The target is a hemerythrin-like domain-containing protein from Alphaproteobacteria, and the sequence used here may be one domain of it: MLSFEDLHMQNHQIAELAKTLSYLFQDREMCDSGITCELFERYRDKFDTHMSHNKQIYSELLNNNDGTTRAIVGRFIEGEKEIKRLFKKYAEKWCKKGGLRIADHAEFVKETDKMFDLVWNRIQAESEQLYPLARKQDTAA

The binder is a minibinder of 65 residues, and its starting sequence is: SKKKREIKRRIKHLERIIRILEKVLRRFRESRGKFPDDKEIKRILKRYLREARRELREARREYRR

The two are predicted to dock like this:
């Protein structure tokens, strides 16, 4: 299992890439290039890799704790599924591009901001709720 | 002329793209030592920057005709 320091580093990398993408996506002309979808795929890969490391934490917490802990882990698992579904829909909608129209760009930015806000909230919740819970259990050994 | 105005708009567009890409690459440099360097992201950004610079040189030559 990765250290909690490594998990926090992965979260930081995801947040920094989101800032980069958000900056690029504000420019309509930049969105007409292939760079936006290419960078978004890198972002999805980083998120998926990070979630694969969280699976060990979910497993340990679900095996060794009561209903309150299980409910918390369940919310993280379901939130992960929701974000992955959102990424898929987003890519299907925006990464088959032709030219973007101005109305399409405004919708694109709005959906992009909403998506990155959800991931940001997830990253904060991991640091504030999930990892502290796993740390407490780890010290019981 | 109409053609010259169109080429001038393309030049302004390319200059804008180049500024944005240069600013993003600078951001990665300013993060060094604090966060891991993402070689693949930088390679992608640099590739698009080279292409935009080439297209800008071509557009500027066309404008001078």
């Amino acid at each position: 299992m990765l250290s909690f320091e490594d998990l926090h580093m992965q979260n930081h990398q995801i947040a920094e890439l989101a800032k980069t993408l958000s900056y690029l996506f504000q420019d309509r002309e930049m969105c007409d290039s292939g760079i936006t979808c290419e960078l978004f795929e890198r972002y999805r890969d980083k998120f998926d890799t990070h979630m694969s490391h969280n699976k060990q934490i979910y497993s340990e917490l679900l095996n060794n704790n009561d209903g309150t802990t299980r409910a918390i882990v369940g919310r993280f698992i379901e939130g992960e599924k929701e974000i992955k579904r959102l990424f898929k829909k987003y890519a299907e909608k925006w990464c088959k591009k032709g030219g973007l129209r101005i109305a399409d760009h405004a919708e694109f930015v709005k959906e992009t901001d909403k998506m990155f806000d959800l991931v940001w909230n997830r990253i904060q919740a991991e640091s504030e709720q999930l990892y502290p819970l796993a740390r407490k259990q780890d010290t019981a050994a | 002329s109409k053609k010259k105005r169109e080429i001038k708009r393309r030049i302004k567009h390319l200059e804008r793209i180049i500024r944005i890409l240069e600013k993003v690459l600078r951001r990665f440099r300013e993060s060094r030592g604090k966060f891991p360097d993402d070689k693949e992201i930088k390679r992608i950004l640099k590739r698009y920057l080279r292409e935009a610079r080439r297209e800008l040189r071509e557009a500027r030559r066309e404008y001078r005709r």

Every structure and every effect on binding described below is computed, a presumably reasonable guess rather than a laboratory measurement.

In the starting model, two binder helices joined by a loop lie against a mostly helical surface of the target. On the first helix, binder Ile17, Ile20 and Leu21 cover target Met30, while binder Val24 rests on target Tyr23 and Leu24. Polar contacts flank this greasy strip: binder Arg16 forms a salt bridge with target Asp27, and binder His13 hydrogen-bonds to target Glu29. In the loop, binder Phe35 lies on target His12. On the second helix, binder Ile41 and Ile44 sit among target Leu17, Ile35 and Leu39, while binder Arg47 and Tyr48 both reach target Glu38. This design is the first baseline, and each trial is judged against the best design so far.

Trial 1 combines Arg16Asp, Ile17Ser and Pro36Lys. In the baseline, Arg16 pairs with target Asp27, Ile17 covers target Glu29 and Met30, and Pro36 touches target Met9 and Gln13. Predicted binding is far weaker, so the baseline stands. The model settles on no trustworthy arrangement, leaving no new contacts to read. A likely contributor is charge: Asp16 would face the target's own acids, Asp27 and Glu29.

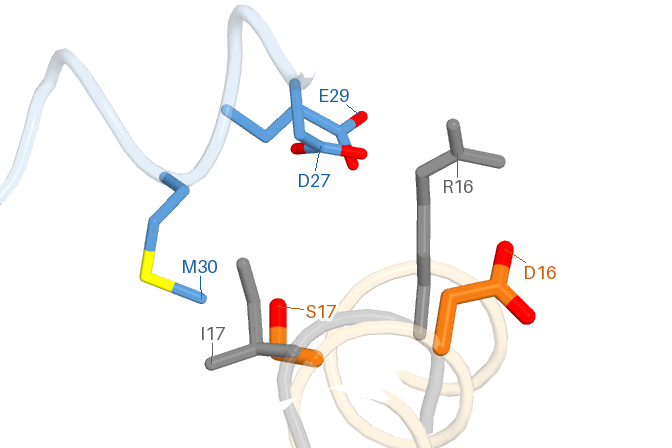
Arg16Asp and Ile17Ser, laid onto the earlier design's pose, near target Asp27, Glu29 and Met30; the old side chains are gray, the new ones orange and the target's residues blue. Dashes in these pictures mark polar contacts in a single prediction; the text goes by what most predictions agree on, which may be fewer bonds.

Trial 2 brings Ile17Phe, Arg27Met and Ser31Lys. Ile17 covers target Glu29 and Met30, Arg27 only grazes target Lys19 and Thr20, and Ser31 has no lasting contact. The variant comes out ahead in the prediction and becomes the new baseline. Phe17 now touches target Met30, Ser33 and Ile35, and binder Leu21 moves from target Met30 to Ile35. The larger nonpolar side chain at 17 probably helps by covering more of this greasy patch, though the three replacements are not separated.

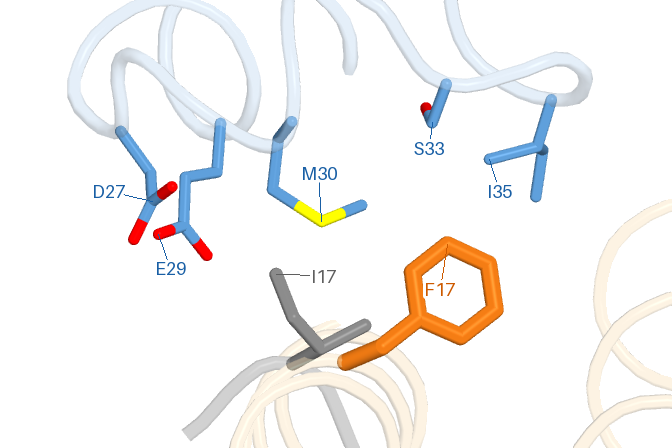
Ile17Phe beside target Asp27, Glu29, Met30, Ser33 and Ile35.

Trial 3 pairs Phe35Thr with Arg47Lys. Phe35 lies against target Met9 and His12; Arg47 holds a salt bridge with target Glu38. Predicted affinity is far lower, and the baseline is kept. Lys47 preserves the salt bridge, and Thr35 gains a hydrogen bond to target Gln13, while binder Asp37 pairs with target Lys46. What disappears is the aromatic contact of Phe35, which may matter more than the polar gains.

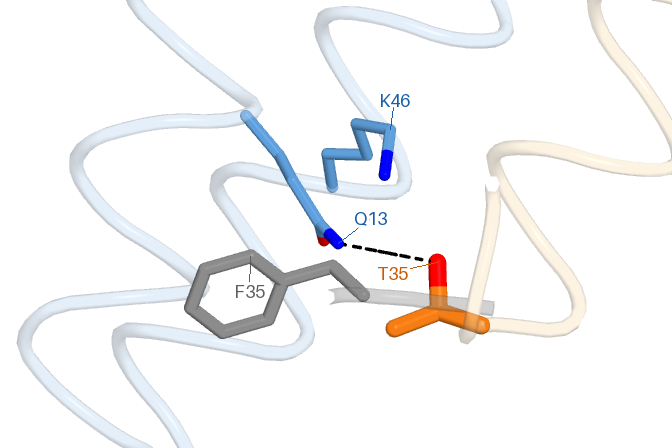
Phe35Thr with target Gln13 and Lys46, the old binder laid onto the new pose.

Trial 4 makes Leu21Phe, Lys23His and Phe35Asn together. Leu21 touches target Ile35, Lys23 lies along target Tyr23, and Phe35 again covers target Met9 and His12. The set is predicted to be very harmful, so nothing is carried forward. His23 keeps its contact with target Tyr23, and Phe21 reaches both target Met30 and Ile35, but binder Phe17 loses Ile35. Asn35 hydrogen-bonds to target Gln13. As with threonine, a small polar residue at 35 gives up aromatic surface, a plausible part of the loss.

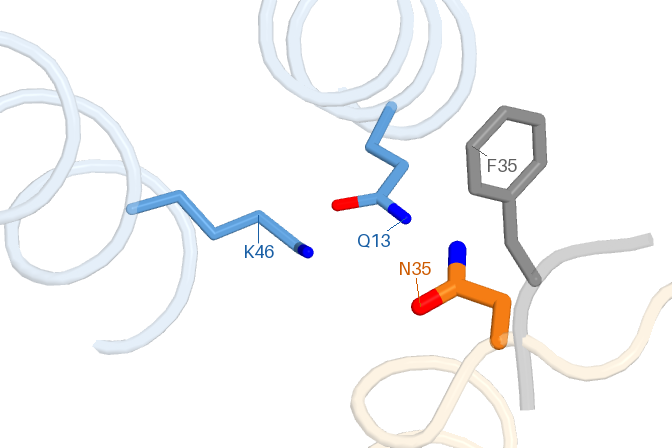
Phe35Asn with target Gln13 and Lys46, the old binder laid onto the new pose.

Trial 5 turns to the second helix with Glu40Met, Ile44Tyr and Tyr48Lys. Glu40 lies by target Arg42, and Ile44 fits among target Ile35, Glu38 and Leu39. Tyr48 covers target Gly34 and Ile35 and hydrogen-bonds to Glu38 and to the backbone of Gly34. The variant falls far behind in the prediction, and the baseline is unchanged. No dependable pose emerges. Glu40Met removes a negative charge beside target Arg42, which could contribute, but the trial cannot apportion the damage.

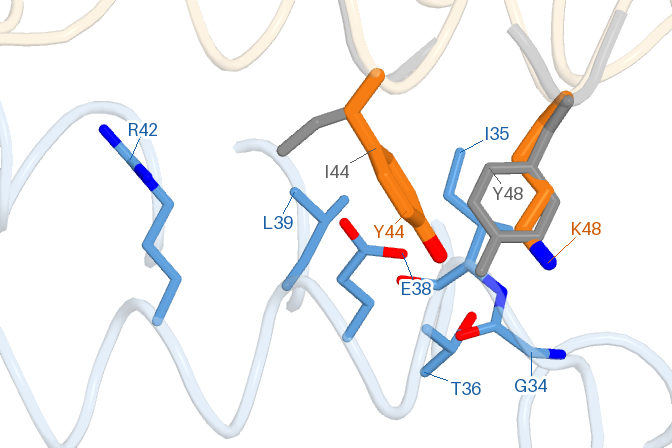
Ile44Tyr and Tyr48Lys, laid onto the earlier design's pose, near target Gly34, Ile35, Thr36, Glu38, Leu39 and Arg42.

Trial 6 joins Pro36Gly and Leu45Val. Pro36 has no lasting contact in the current baseline, while Leu45 rests on target Ile35. Predicted binding is stronger, and this variant becomes the baseline. Gly36 grazes target His12, Val45 still covers target Ile35, and binder Met27 now touches target Tyr23. That added nonpolar contact may help; which replacement deserves the credit is unknown.

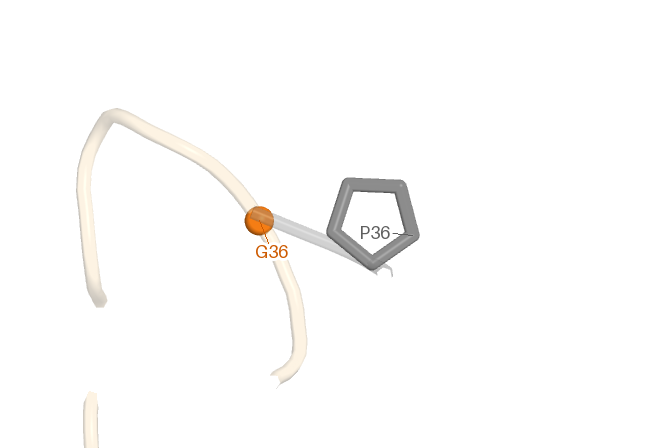
Pro36Gly in the binder's loop, with no target residue close enough to be drawn.

Trial 7 tests Arg16Glu, Leu21Phe and Phe28Ala. Arg16 now bridges to target Asp27 and Glu29, Leu21 touches target Ile35, and Phe28 grazes target Glu16 and Thr20. The trio comes out behind in the prediction; the baseline holds. The binder adopts a different pose, with Glu16 against target Ile35 and Phe21 against target Thr20 and Leu39. Reversing the charge at 16 forfeits both salt bridges, a reasonable partial explanation.

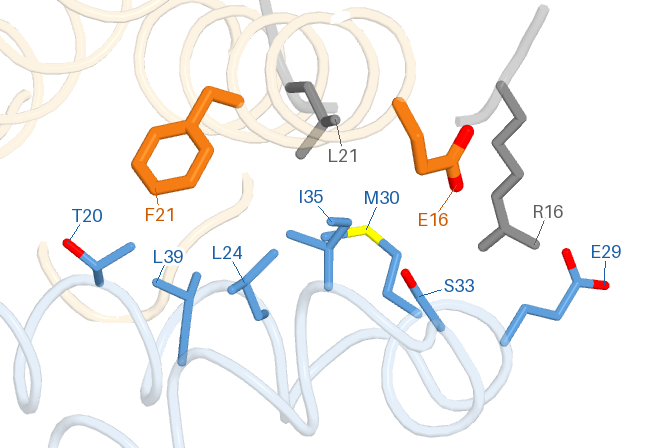
Leu21Phe and Arg16Glu near target Thr20, Leu24, Glu29, Met30, Ser33, Ile35 and Leu39.

Trial 8 changes Lys3Tyr and Lys8Leu, early in the first helix, where neither lysine has a lasting target contact. The pair is predicted to be harmless, leaving affinity about level, and the baseline is retained. Tyr3 and Leu8 make no lasting contact either, which fits the flat result.

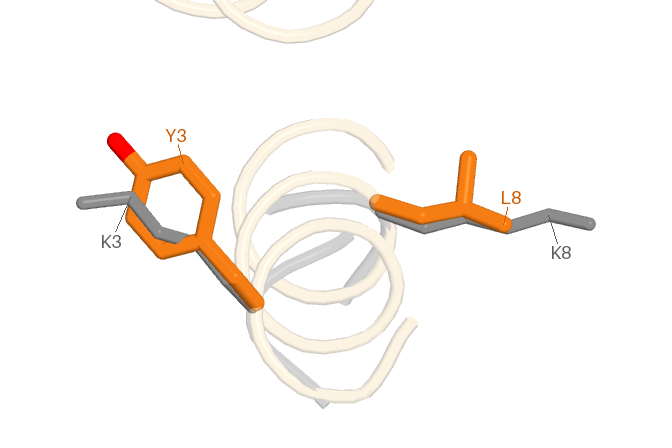
Lys3Tyr and Lys8Leu, with no target residue close enough to be drawn.

Trial 9 places Ile41His and Ile44Asn in the second helix. Ile41 lies on target Glu16 and Leu17; Ile44 covers target Ile35, Glu38, Leu39 and Arg42. Predicted affinity drops steeply, so the baseline remains. The model finds no reliable pose. Both replacements put polar groups where the target offers Leu17, Ile35 and Leu39, a likely mismatch.

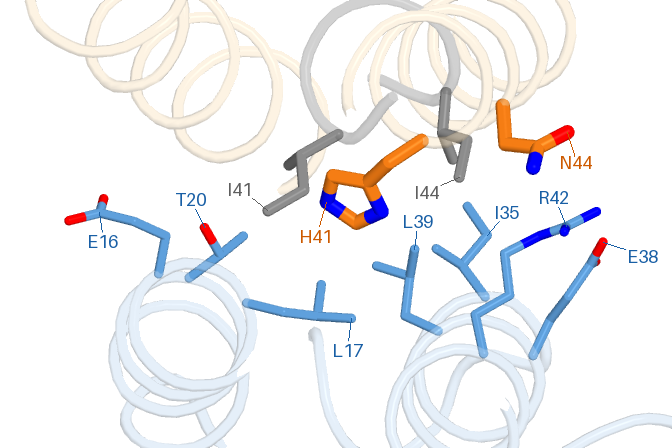
Ile41His and Ile44Asn near target Glu16, Leu17, Thr20, Ile35, Glu38, Leu39 and Arg42.

Trial 10 comprises Phe28Val, Lys34Arg and Asp37Phe. Phe28 only grazes target Glu16 and Thr20, and the other two lack steady contacts. Predicted binding is weaker, and the baseline is not replaced. Arg34 touches target Met9 and makes a backbone hydrogen bond to Gln13, Phe37 covers target Glu16 and Leu17, and Val28 touches nothing steadily. Binder Glu40 loses its salt bridge with target Lys46, a possible cost, yet the contacts do not fully explain the decline.

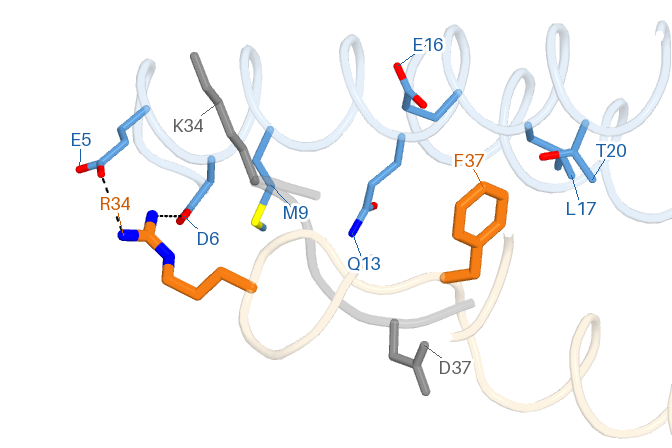
Asp37Phe and Lys34Arg near target Glu5, Asp6, Met9, Gln13, Glu16, Leu17 and Thr20, the old binder laid onto the new pose.

Trial 11 includes Lys2Thr, His13Arg and Asp37Phe. Lys2 and Asp37 have no steady contact, and His13 grazes target Glu29. The combination is predicted to be harmful, and the baseline survives. Arg13 sits more fully on target Glu29, while Thr2 and Phe37 stay without steady contacts. Elsewhere, the binder loses Met27 on target Tyr23, Ile41 on Glu16 and the Glu40–Lys46 salt bridge; those losses may outweigh the gain at 13.

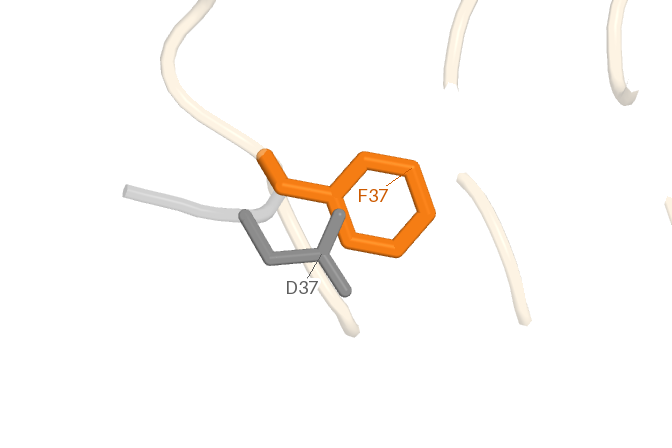
Asp37Phe, the old binder laid onto the new pose, with no target residue close enough to be drawn.

Trial 12 unites Val24Leu, Gly36Ser and Val45Ser. Val24 touches target Tyr23, Gly36 grazes target His12, and Val45 covers target Ile35. Predicted affinity is about equal, so the baseline stays put. Leu24 reaches target Thr20 as well as Tyr23, and Ser36 hydrogen-bonds to target His12 and Glu16, with its backbone also bonding to Glu16. Ser45 scarcely meets target Ile35. The new contacts may offset that lost nonpolar one.

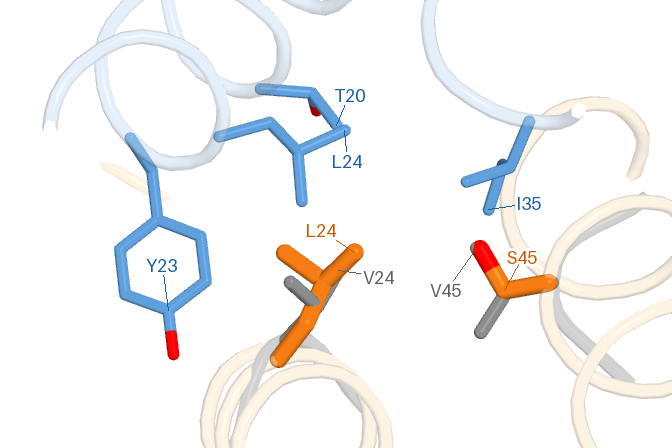
Val24Leu and Val45Ser near target Thr20, Tyr23, Leu24 and Ile35.

Trial 13 introduces Phe17Asn and Gly36Val. Phe17 covers target Met30 and Ile35, while Gly36 grazes target His12. The variant lands far behind in the prediction, and the baseline persists. Asn17 only skims target Glu29 and Met30, although Val36 gains target Met9. A small polar side chain at 17 suits the greasy patch poorly, as serine's presence in an earlier losing set also hints.

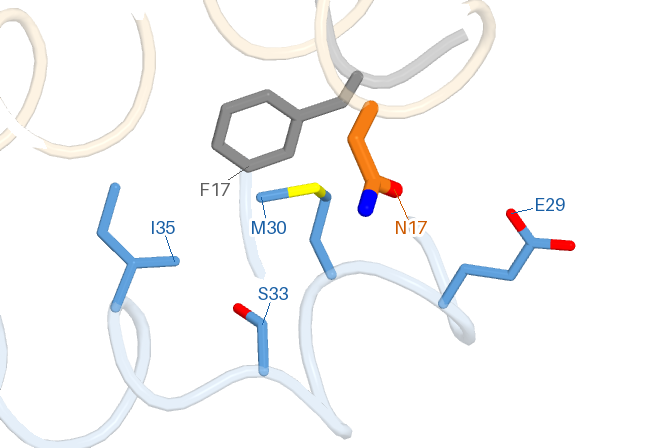
Phe17Asn near target Glu29, Met30, Ser33 and Ile35.

Trial 14 couples Arg16Glu with Lys31Leu. Arg16 bridges to target Asp27 and Glu29, and Lys31 bridges to target Glu16. Predicted binding is weaker; the baseline stays. Glu16 now sits near target Asp27, like charge against like, and Leu31 merely skims target Glu16 and Lys19. Losing positive charge beside these target acids is the probable problem.

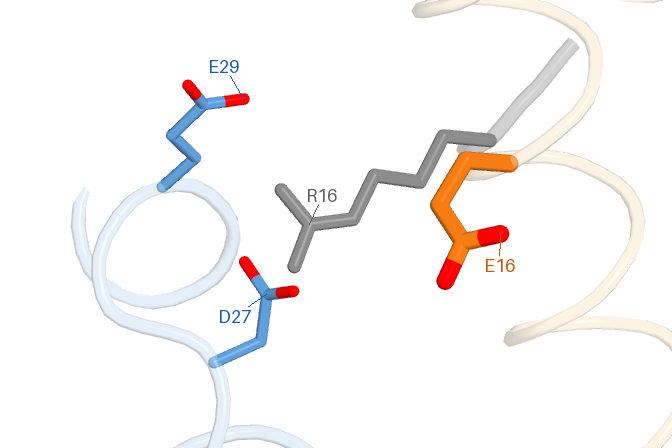
Arg16Glu near target Asp27 and Glu29.

Trial 15 assembles Lys31Arg, Ile41Met and Val45Tyr. Lys31 pairs with target Glu16, Ile41 covers target Glu16 and Leu17, and Val45 rests on target Ile35. The set is predicted to be severely harmful, and the baseline endures. No credible pose results. Arg31 keeps the positive charge, so suspicion falls more on the second helix, where Tyr45 brings bulk and a polar group towards target Ile35.

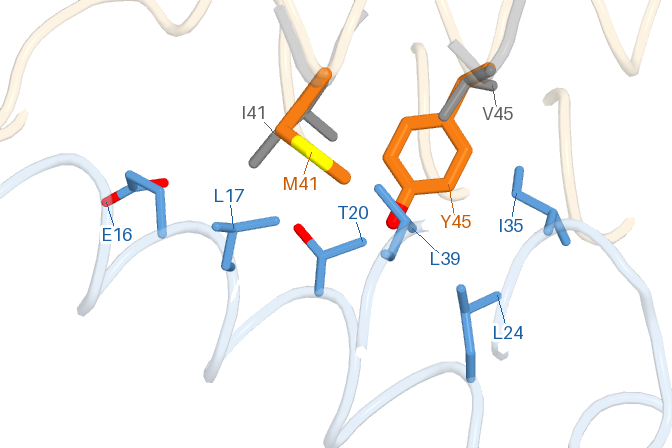
Ile41Met and Val45Tyr, laid onto the earlier design's pose, near target Glu16, Leu17, Thr20, Leu24, Ile35 and Leu39.

Trial 16 applies Val45Thr and Arg47Gln. Val45 covers target Ile35; Arg47 forms a salt bridge with target Glu38. Predicted affinity is much lower, and the baseline is preserved. The pose cannot be trusted, so new contacts are unavailable. Gln47 lacks the positive charge that pairs with target Glu38, a sensible suspect.

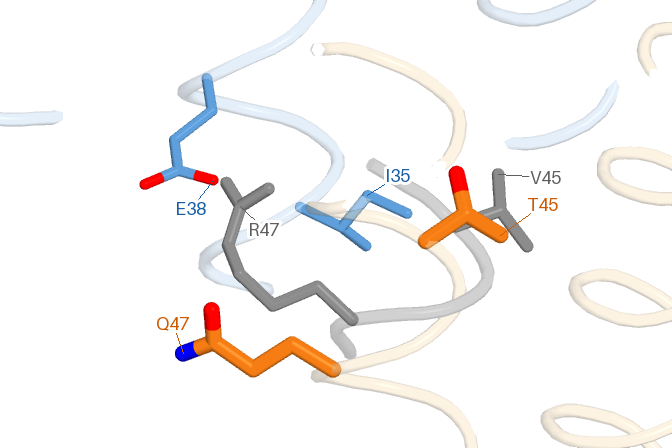
Val45Thr and Arg47Gln near target Ile35 and Glu38.

Trial 17 sets Val45Phe alongside Tyr48Ile. Val45 touches target Ile35, while Tyr48 covers target Gly34 and Ile35 and hydrogen-bonds to Glu38 and the Gly34 backbone. Predicted binding is far weaker, leaving the baseline in place. Again no firm pose appears. Ile48 is nonpolar and cannot replace the side-chain hydrogen bonds of tyrosine, which may explain part of the loss.

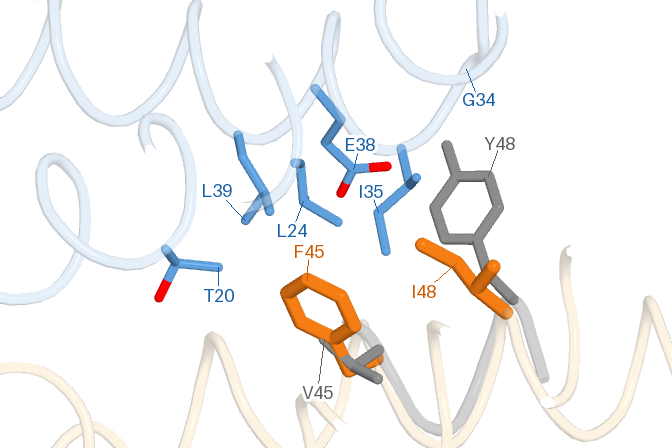
Tyr48Ile and Val45Phe, laid onto the earlier design's pose, near target Thr20, Leu24, Gly34, Ile35, Glu38 and Leu39.

Trial 18 has Ile20Gly and Phe35Leu. Ile20 covers target Asp27 and Met30, and Phe35 lies on target His12. The outcome is a large fall in predicted affinity, and the baseline is untouched. The pose shifts: Gly20 barely meets target Leu24 and Met30, Leu35 turns to target Glu16 and Leu17, and binder Arg16 loses Asp27. Glycine removes the nonpolar side chain at 20, a likely contributor.

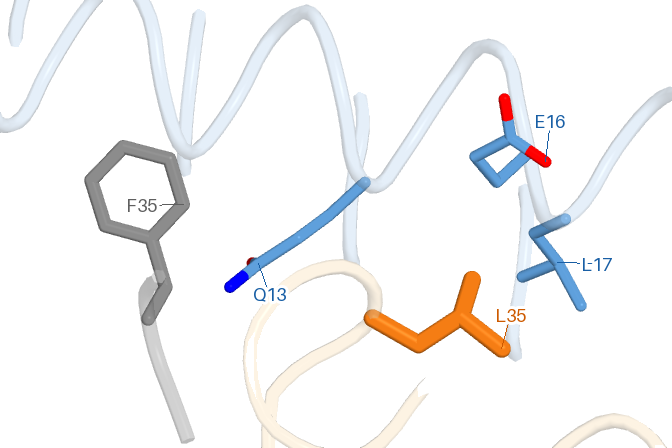
Phe35Leu near target Gln13, Glu16 and Leu17, the old binder laid onto the new pose.

Trial 19 matches Met27Trp with Tyr48Asn. Met27 touches target Tyr23; Tyr48 holds its contacts with target Gly34, Ile35 and Glu38. The variant comes out far behind in the prediction, so the baseline is again kept. In a different pose, Trp27 touches target Tyr23 and hydrogen-bonds to Asp27, but Asn48 has no steady contact. Losing the aromatic anchor at 48 may outweigh the gain at 27.

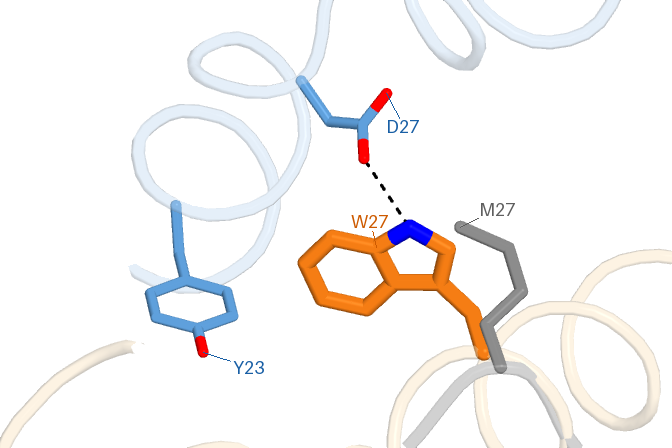
Met27Trp near target Tyr23 and Asp27, the old binder laid onto the new pose.

The overall best is the design from trial 6, which carries Ile17Phe, Arg27Met, Ser31Lys, Pro36Gly and Leu45Val, and is predicted to bind far better than the start: SKKKREIKRRIKHLERFIRILEKVLRMFREKRGKFGDDKEIKRIVKRYLREARRELREARREYRR

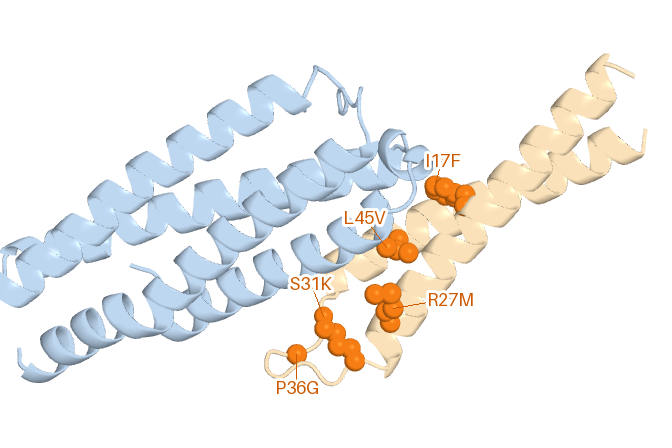
The whole final complex, with the target in pale blue, the binder in pale orange and the side chains that differ from the start as orange spheres.

The predictions favor a binder that matches this target's nonpolar strip and the charges around it. On the first helix, position 17 wants a large nonpolar side chain over target Met30 and Ile35, with phenylalanine favored over isoleucine within its set. Ile20 and Leu21 extend that surface. Arg16 should stay positive beside target Asp27 and Glu29; every set with an acid there loses. In the loop, Lys31 suits target Glu16, and Phe35 is worth keeping on target His12, since sets with threonine, asparagine or leucine all fall far behind.

On the second helix, Ile41 and Ile44 fill the nonpolar surface around target Leu17, Ile35 and Leu39. Arg47 suits target Glu38; lysine keeps that salt bridge, though its set loses. Tyr48 offers both aromatic surface and hydrogen bonds, and no set replacing it succeeds. Position 45 appears to want a modest side chain: valine is in the best design, serine is tolerated in one set, and sets with tyrosine or phenylalanine fail. Avoid acids facing target Asp27 and polar residues in the nonpolar strip. Because most replacements were tried together, these remain leanings rather than rules.